Designing a minibinder against a probable RNA 2-phosphotransferase

A phenylalanine stands out from a helix of the target, a probable RNA 2-phosphotransferase from Pirellulaceae, with a tyrosine, a histidine and several positively charged side chains around it. All structures and binding effects described here are computed, and none has been measured.

Target sequence: MIPLTNHPATEKPPVFRLGGMNKRLTRISKYLTFILRHAPQSIGLNLDADGFASVDELVSNANASGKSITVEQVHQVVAGHETPMFALSDDGQRIQAL

Starting binder sequence: SNAEKVEKMLAIIYKVIFKDLEVLVDSEDDKAYERFGEAIAKGLKKNGVSDKLVNLFKERYGQLDDDASIDYVVDIVKEILRAKFQ

Folding the sequences together gives this model.
């Protein structure tokens, strides 16, 4: 796609070039999207009526199965998308997929 | 019903997708997305999806950019399973 024809002057929609979203964060984003939007039960996560879950619970439950995802990485994923894919609550303690 | 069969198999394939996402998150190399798609295709075949439909999954998956939302993968799987039970 764009990377095949683009050299140093590449135009700006490529999300993977923005905001420190590296390969690790991009892969974490796919994981979070799947959990929050499709299958929260995969890690035993409960969503409230508005679709929010505790960030601490999400990280704890994911890490119980051998992942090493941090709260900081979750926040980096939320902030890293050029087109918002997630929202945090005002205190940053809860997360929903948009 | 066919809808019930789709939902039952979707739950099985969701477990395949989740396990493969865990592998993907731990991976560092550029071929991880290719292996992810191959693992899902293998899961479909092991669960009785025909070679024709598995090949359709592989074709549709192969058209996705590495940065594509996982929603596209889930949607392809849903279409494959609906076709299996039609």
């Amino acid at each position: 796609m764009i990377p095949l024809t683009n050299h140093p002057a590449t135009e700006k929609p490529p999300v993977f070039r923005l905001g420190g979203m590296n390969k690790r964060l991009t892969r974490i984003s796919k994981y979070l999207t799947f959990i929050l939007r499709h299958a929260p039960q995969s890690i035993g996560l409960n969503l409230d009526a508005d679709g929010f879950a505790s960030v601490d619970e999400l990280v704890s439950n994911a890490n119980a199965s051998g992942k090493s995802i941090t709260v900081e990485q979750v926040h980096q994923v939320v902030a890293g998308h050029e087109t918002p894919m997630f929202a945090l609550s005002d205190d940053g303690q809860r997360i929903q997929a948009l | 019903s066919n809808a019930e069969k789709v939902e039952k198999m979707l739950a099985i394939i969701y477990k395949v997708i989740f396990k493969d996402l865990e592998v993907l998150v731990d991976s560092e190399d550029d071929k991880a997305y290719e292996r992810f798609g191959e693992a899902i295709a293998k899961g479909l075949k092991k669960n009785g999806v025909s070679d024709k439909l598995v090949n359709l999954f592989k074709e549709r998956y192969g058209q996705l950019d590495d940065d594509a939302s996982i929603d596209y993968v889930v949607d392809i799987v849903k279409e494959i399973l609906r076709a299996k039970f039609q």

The 86-residue binder lays its first helix across target Y31 and F34, its fourth helix beside target F34, R37 and H38, and two loops near target K23, R27 and K30. Each design is made from the best one so far, called the baseline, and compared with it.

Design 1. Are L to F at position 21 and D to V at position 66 likely to strengthen binding? Binder L21 rests against target K30, Y31 and F34, and binder D66 has a backbone hydrogen bond with that lysine.

Result: No, predicted binding is far weaker, with no reliable placement on the target. The larger ring may crowd the interface, though either mutation could be responsible.

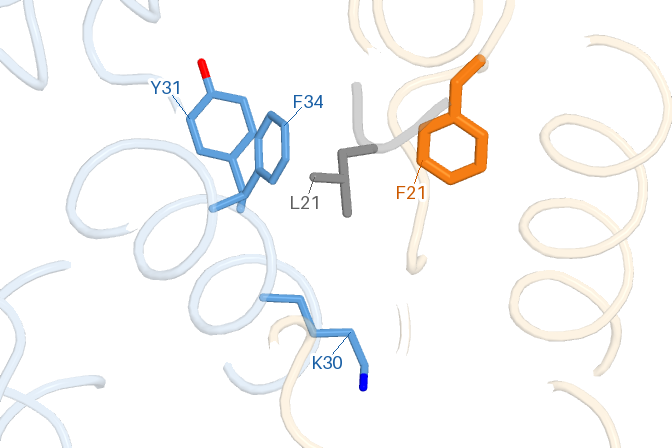
L to F at position 21 on the earlier pose, with the old side chain gray, the new one orange, and target K30, Y31 and F34 blue. Dashes in these pictures mark polar contacts in a single prediction; the text follows the consensus of the predictions, so the two can differ.

Design 2. Should E to Q at position 22, D to E at positions 30 and 67, and I to M at position 70 go into affinity maturation? In order, the old residues contact target S65 and K67, pair with target K23, graze target T26 and K30, and lean on target T33 and F34.

Result: Optional; predicted binding is about unchanged, and the baseline stays. Binder Q22 loses the hydrogen bond to target S65, binder E30 keeps the salt bridge, and binder M70 adds contact with target K30. These conservative changes may roughly balance.

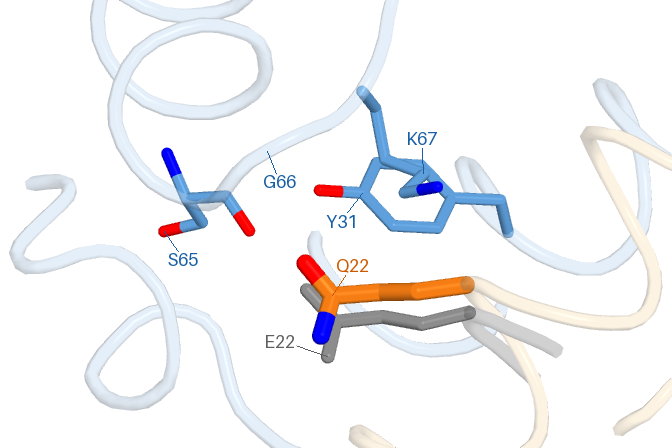
E to Q at position 22, beside target Y31, S65 and K67.

Design 3. Do L to V at position 24 and D to K at position 67 make a stronger or weaker binder? Binder L24 lies against target R27, while binder D67 brushes target T26 and K30.

Result: Much weaker in the prediction. Neither new residue keeps steady contact. Valine may be too short, and lysine may be repelled by this positive surface.

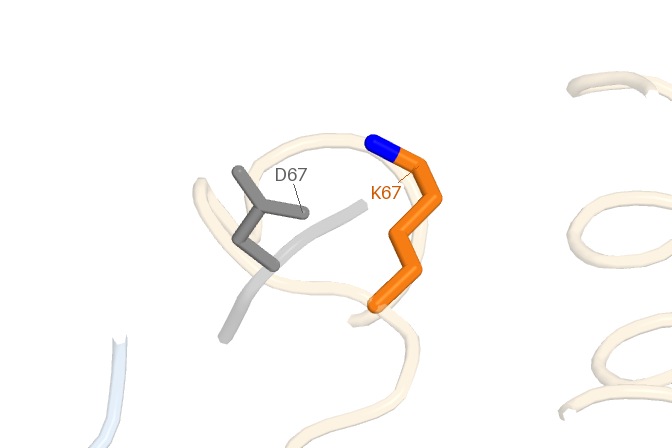
D to K at position 67, with no target residue close enough to draw.

Design 4. Is L to F at position 44 likely to strengthen binding? Binder L44, in the second helix, has no lasting target contact.

Result: No, binding is expected to fall sharply. The phenylalanine also stays off the target, but binder L21 loses contact with target K30. Extra bulk may disturb the binder's own packing.

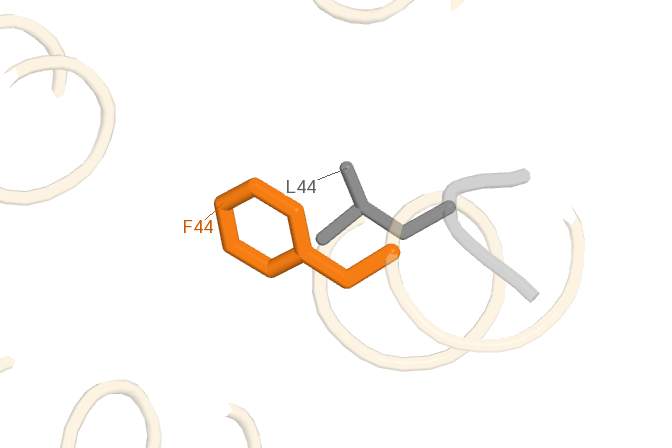
L to F at position 44, with no target residue nearby.

Design 5. Should Y to F at position 14 and F to Y at position 18 go forward? Binder Y14 touches target F34 and H38, and binder F18 nestles among target Y31, I35, S42 and I43.

Result: No; they appear to undermine modelled binding severely, leaving no dependable pose. One ring loses a hydroxyl and the other gains one, which may be costly near the target's isoleucines, but the effects cannot be separated.

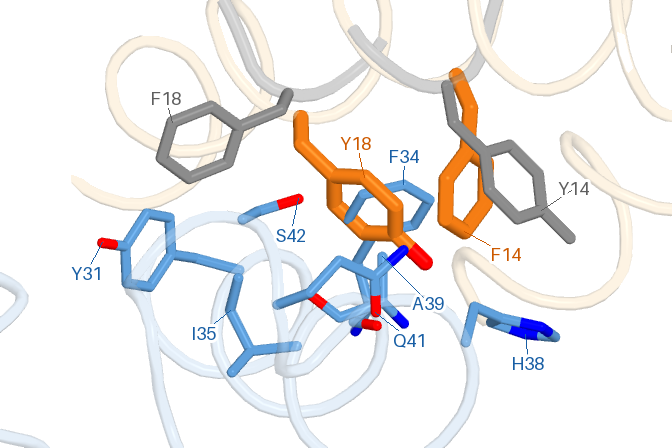
Y to F at position 14 and F to Y at position 18 on the earlier pose, near target Y31, F34, I35 and H38.

Design 6. With D to A at position 20 and E to Q at position 22, is binding stronger or weaker? Binder D20 has no steady target contact, while binder E22 hydrogen-bonds to target S65 and contacts target K67.

Result: Weaker, as computed. The bond to target S65 disappears, and binder Y33 leaves target R27. Design 2 tolerates both losses, so suspicion falls on position 20, without proof.

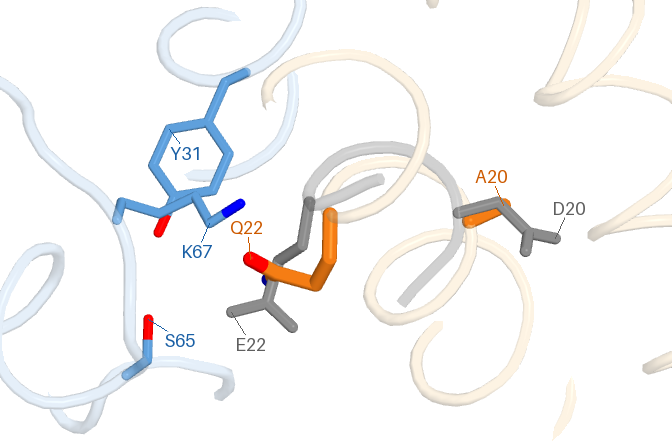
D to A at position 20 and E to Q at position 22, with target Y31, S65 and K67.

Design 7. Is V to T at position 25 likely to strengthen binding? Binder V25 sits against target I28 and Y31 and has a backbone hydrogen bond with target R24.

Result: No, a large loss is predicted. Threonine gives up those contacts and touches only target R27. Since it resembles valine in size, its hydroxyl probably suits this nonpolar patch poorly.

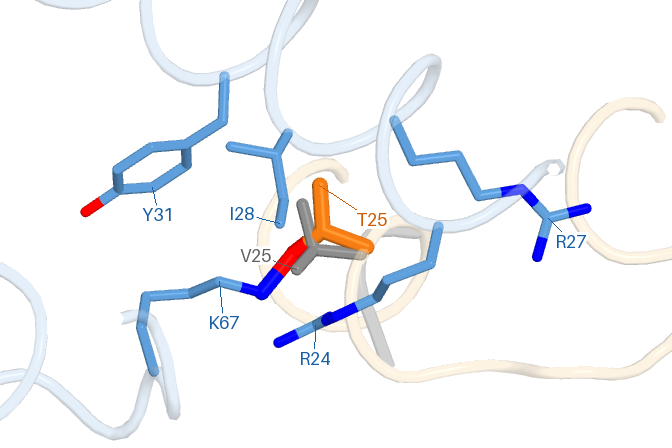
V to T at position 25, among target R24, R27, I28 and Y31.

Design 8. Should E to K at position 34 and G to S at position 62 go into affinity maturation? These positions, in the binder's second and third helices, make no steady target contact.

Result: Yes; they boost predicted binding, and both enter the baseline. Neither new residue engages the target, so contacts do not explain the gain.

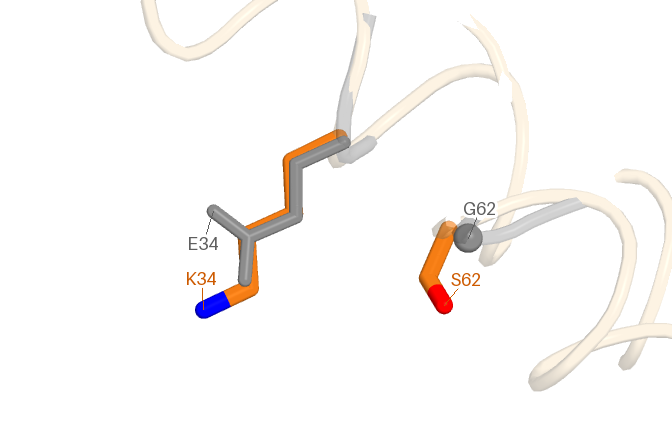
E to K at position 34 and G to S at position 62, with no target residue in range.

Design 9. Do S to A at position 69 and V to H at position 74 make a stronger or weaker binder? Binder S69 skims target T33 and M85, and binder V74 presses against target F34 and H38.

Result: Far weaker by prediction, with no convincing complex. The larger, more polar histidine may fit badly against those rings, though it is not tested alone.

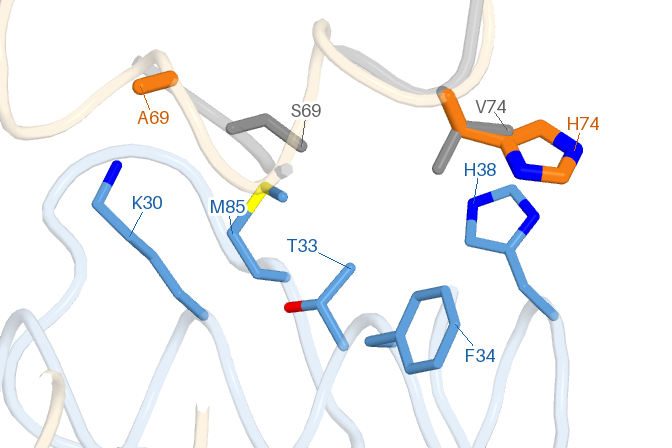
S to A at position 69 and V to H at position 74 on the earlier pose, near target T33, F34, H38 and M85.

Design 10. Is Y to E at position 33 likely to strengthen binding? Binder Y33, in the second helix, lies along target R27 and K30 and hydrogen-bonds to the arginine.

Result: Yes, predicted binding improves, and the mutation joins the baseline. Glutamate forms a salt bridge with target R27, so complementary charge is the likely reason. Target K23 also switches its salt bridge from binder D30 to binder D66.

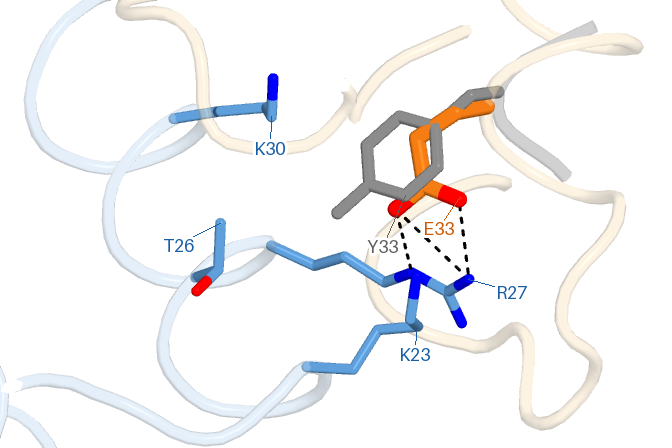
Y to E at position 33, facing target K23, T26, R27 and K30.

Design 11. Should V to I at position 25 go forward? Binder V25 still contacts target R24, I28 and Y31.

Result: Optional; modelled binding seems unaffected, so the baseline keeps valine. Isoleucine reaches target R27, K67 and I69 but loses target I28, apparently an even trade that keeps the position nonpolar.

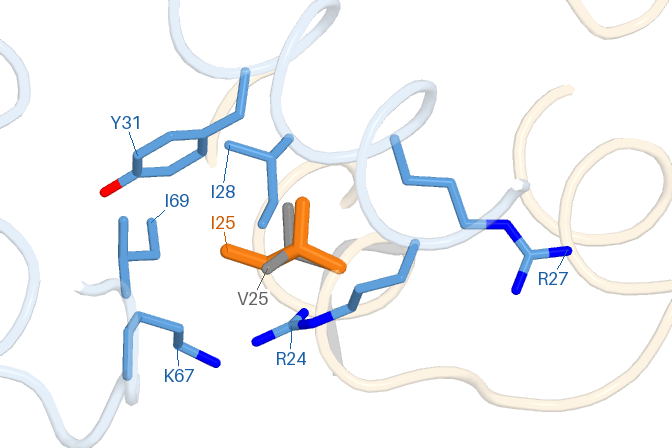
V to I at position 25, among target R27, I28, Y31, K67 and I69.

Design 12. With E to M at position 28 and D to Y at position 29, is binding stronger or weaker? In the binder's loop, E28 grazes target R27, and binder D29 has a backbone hydrogen bond with it.

Result: Much weaker, as modelled, and no trustworthy pose emerges. Removing two negative charges beside an arginine may reduce attraction or reshape the loop.

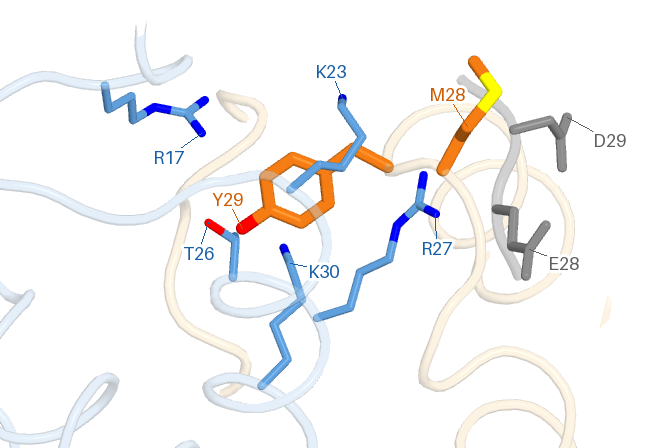
E to M at position 28 and D to Y at position 29 on the earlier pose, near target K23, R27 and K30.

Design 13. Are D to N at position 26, D to W at position 67, A to R at position 68 and I to M at position 70 likely to strengthen binding? Binder D26 pairs with target K67, and binder D67 brushes target T26 and K30. Binder A68 has a backbone hydrogen bond with target K30, and binder I70 touches target K30, T33 and F34.

Result: No, predicted binding drops steeply, leaving the pose uncertain. Losing two acids and adding an arginine probably suits this positive site poorly.

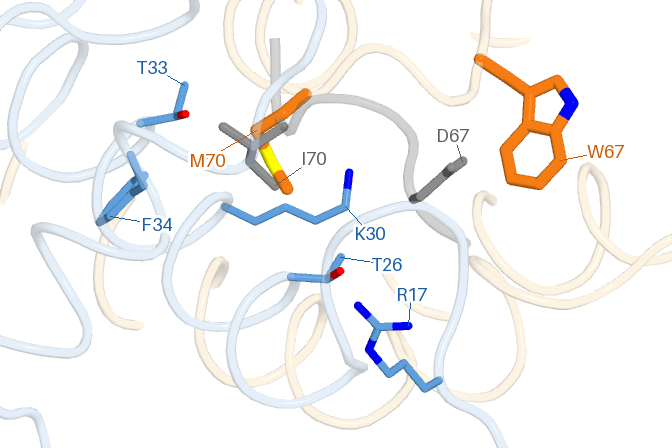
D to W at position 67 and I to M at position 70, with target T26, K30, T33 and F34.

Design 14. Should F to H at position 18, E to L at position 22, V to I at position 25 and D to A at position 26 go into affinity maturation? Binder F18 contacts target Y31, F34, I35, S42 and I43, and binder V25 contacts target R24, I28 and Y31. Both acids engage target K67, with binder E22 also bonding to target S65.

Result: Yes; computed binding improves, and all four enter the baseline. Binder H18 hydrogen-bonds to target Y31, binder L22 rests on that ring, and binder I25 spans target R27, I28, Y31 and I69. Position 26 loses its salt bridge. Better enclosure of the tyrosine may explain the gain, though no single mutation can claim it.

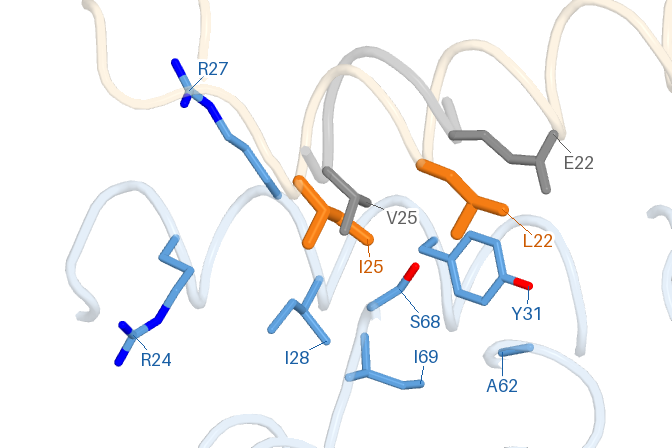
E to L at position 22 and V to I at position 25, around target R27, I28, Y31 and I69.

Design 15. Do Y to N at position 14, L to W at position 24, A to E at position 68 and V to W at position 74 make a stronger or weaker binder? Binder Y14 and V74 both touch target F34 and H38, while binder L24 and A68 meet target R27 and K30, respectively.

Result: Far weaker in the prediction, with no reliable arrangement. Asparagine may leave a gap while the tryptophans crowd their neighbours.

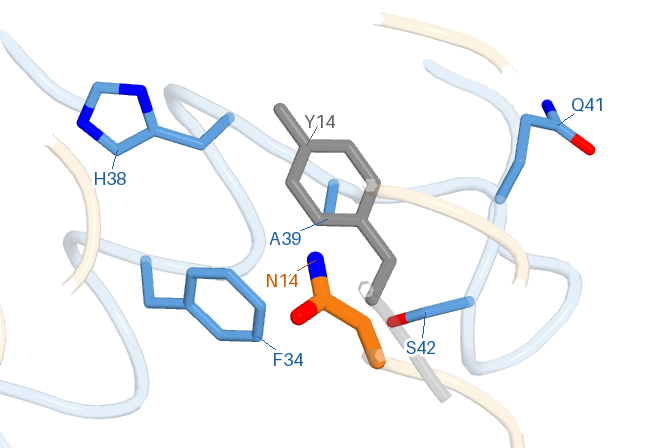
Y to N at position 14, beside target F34, H38 and A39.

Design 16. Is A to G at position 68 likely to strengthen binding? Binder A68, in a loop, has a backbone hydrogen bond with target K30.

Result: No, it is predicted to be about neutral, and alanine stays. Glycine keeps the bond, which presumably has no need of the methyl group.

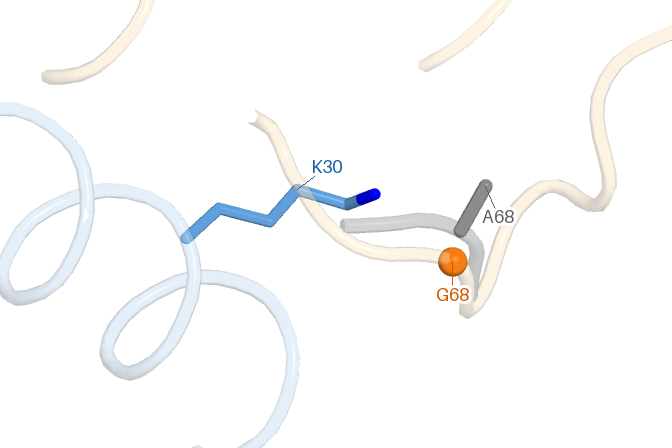
A to G at position 68, next to target K30.

Design 17. Should E to K at position 33 and D to V at position 67 go forward? Binder E33 pairs with target R27, and binder D67 lightly touches target T26 and K30.

Result: No; they greatly undermine predicted binding. Neither new residue holds a contact, the binder shifts, and its I17 leaves target F34. Charge repulsion is plausible and agrees with design 10, although the valine may contribute.

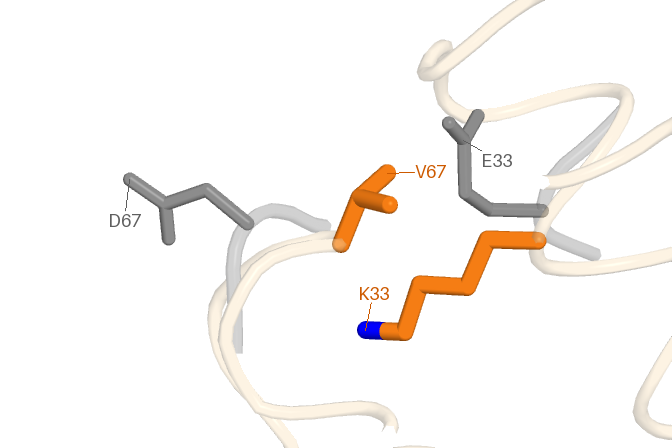
E to K at position 33 and D to V at position 67, with the old binder laid onto the new pose and no target residue nearby.

Design 18. With I to E at position 17, L to A at position 24, S to E at position 69 and I to V at position 70, is binding stronger or weaker? Both binder isoleucines lie against target F34, binder L24 touches target R27, and binder S69 skims target T33.

Result: Much weaker, as computed, with no credible pose. A charge beside the target's phenylalanine and two shortened side chains probably erode the nonpolar interface.

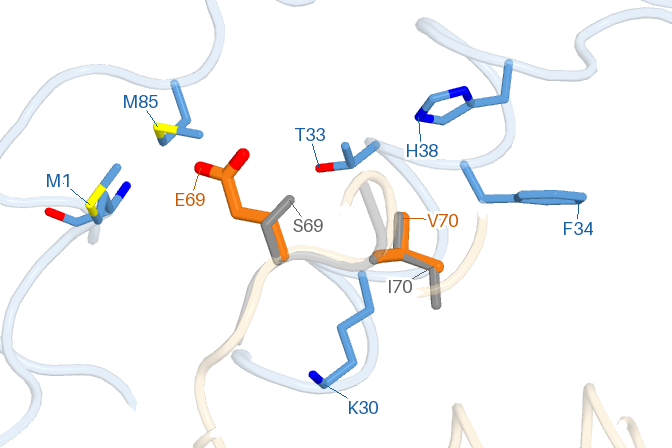
S to E at position 69 and I to V at position 70 on the earlier pose, near target K30, T33 and F34.

The best overall is design 14, which also carries the mutations of designs 8 and 10 and is predicted to bind far better than the start.

Final binder sequence: SNAEKVEKMLAIIYKVIHKDLLVLIASEDDKAEKRFGEAIAKGLKKNGVSDKLVNLFKERYSQLDDDASIDYVVDIVKEILRAKFQ

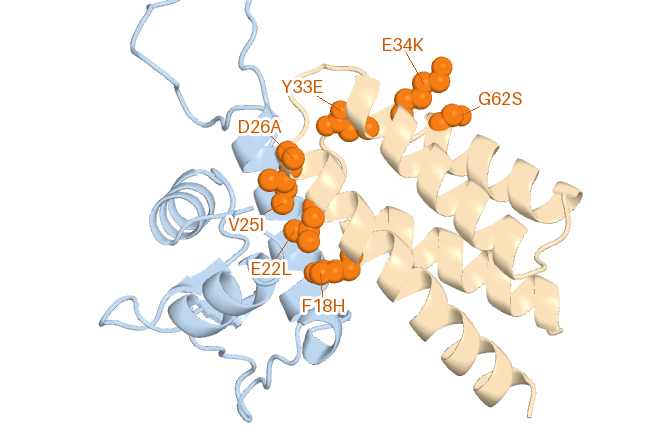
The final complex, with the target pale blue, the binder pale orange, and side chains that differ from the start as orange spheres.

The predictions favor a binder that covers target F34 with an aromatic residue at position 14 and aliphatic residues at positions 17, 21, 70 and 74. Around target Y31, they favor the combination of histidine at binder position 18, leucine at 22, isoleucine at 25 and alanine at 26. They also favor acids facing the positive rim: binder E33 with target R27, binder D66 with target K23, and binder D71, which is never varied, with target R37. Binder L24 and the loops' backbone hydrogen bonds complete the contacts with target R27 and K30.

The predictions argue against polar threonine at binder position 25 and bulky phenylalanine at 44. Less certainly, because these mutations come in groups, they discourage adding bulk or charge against target F34, shortening binder L24, and removing acids or adding positive charges near target K23, R27 and K30.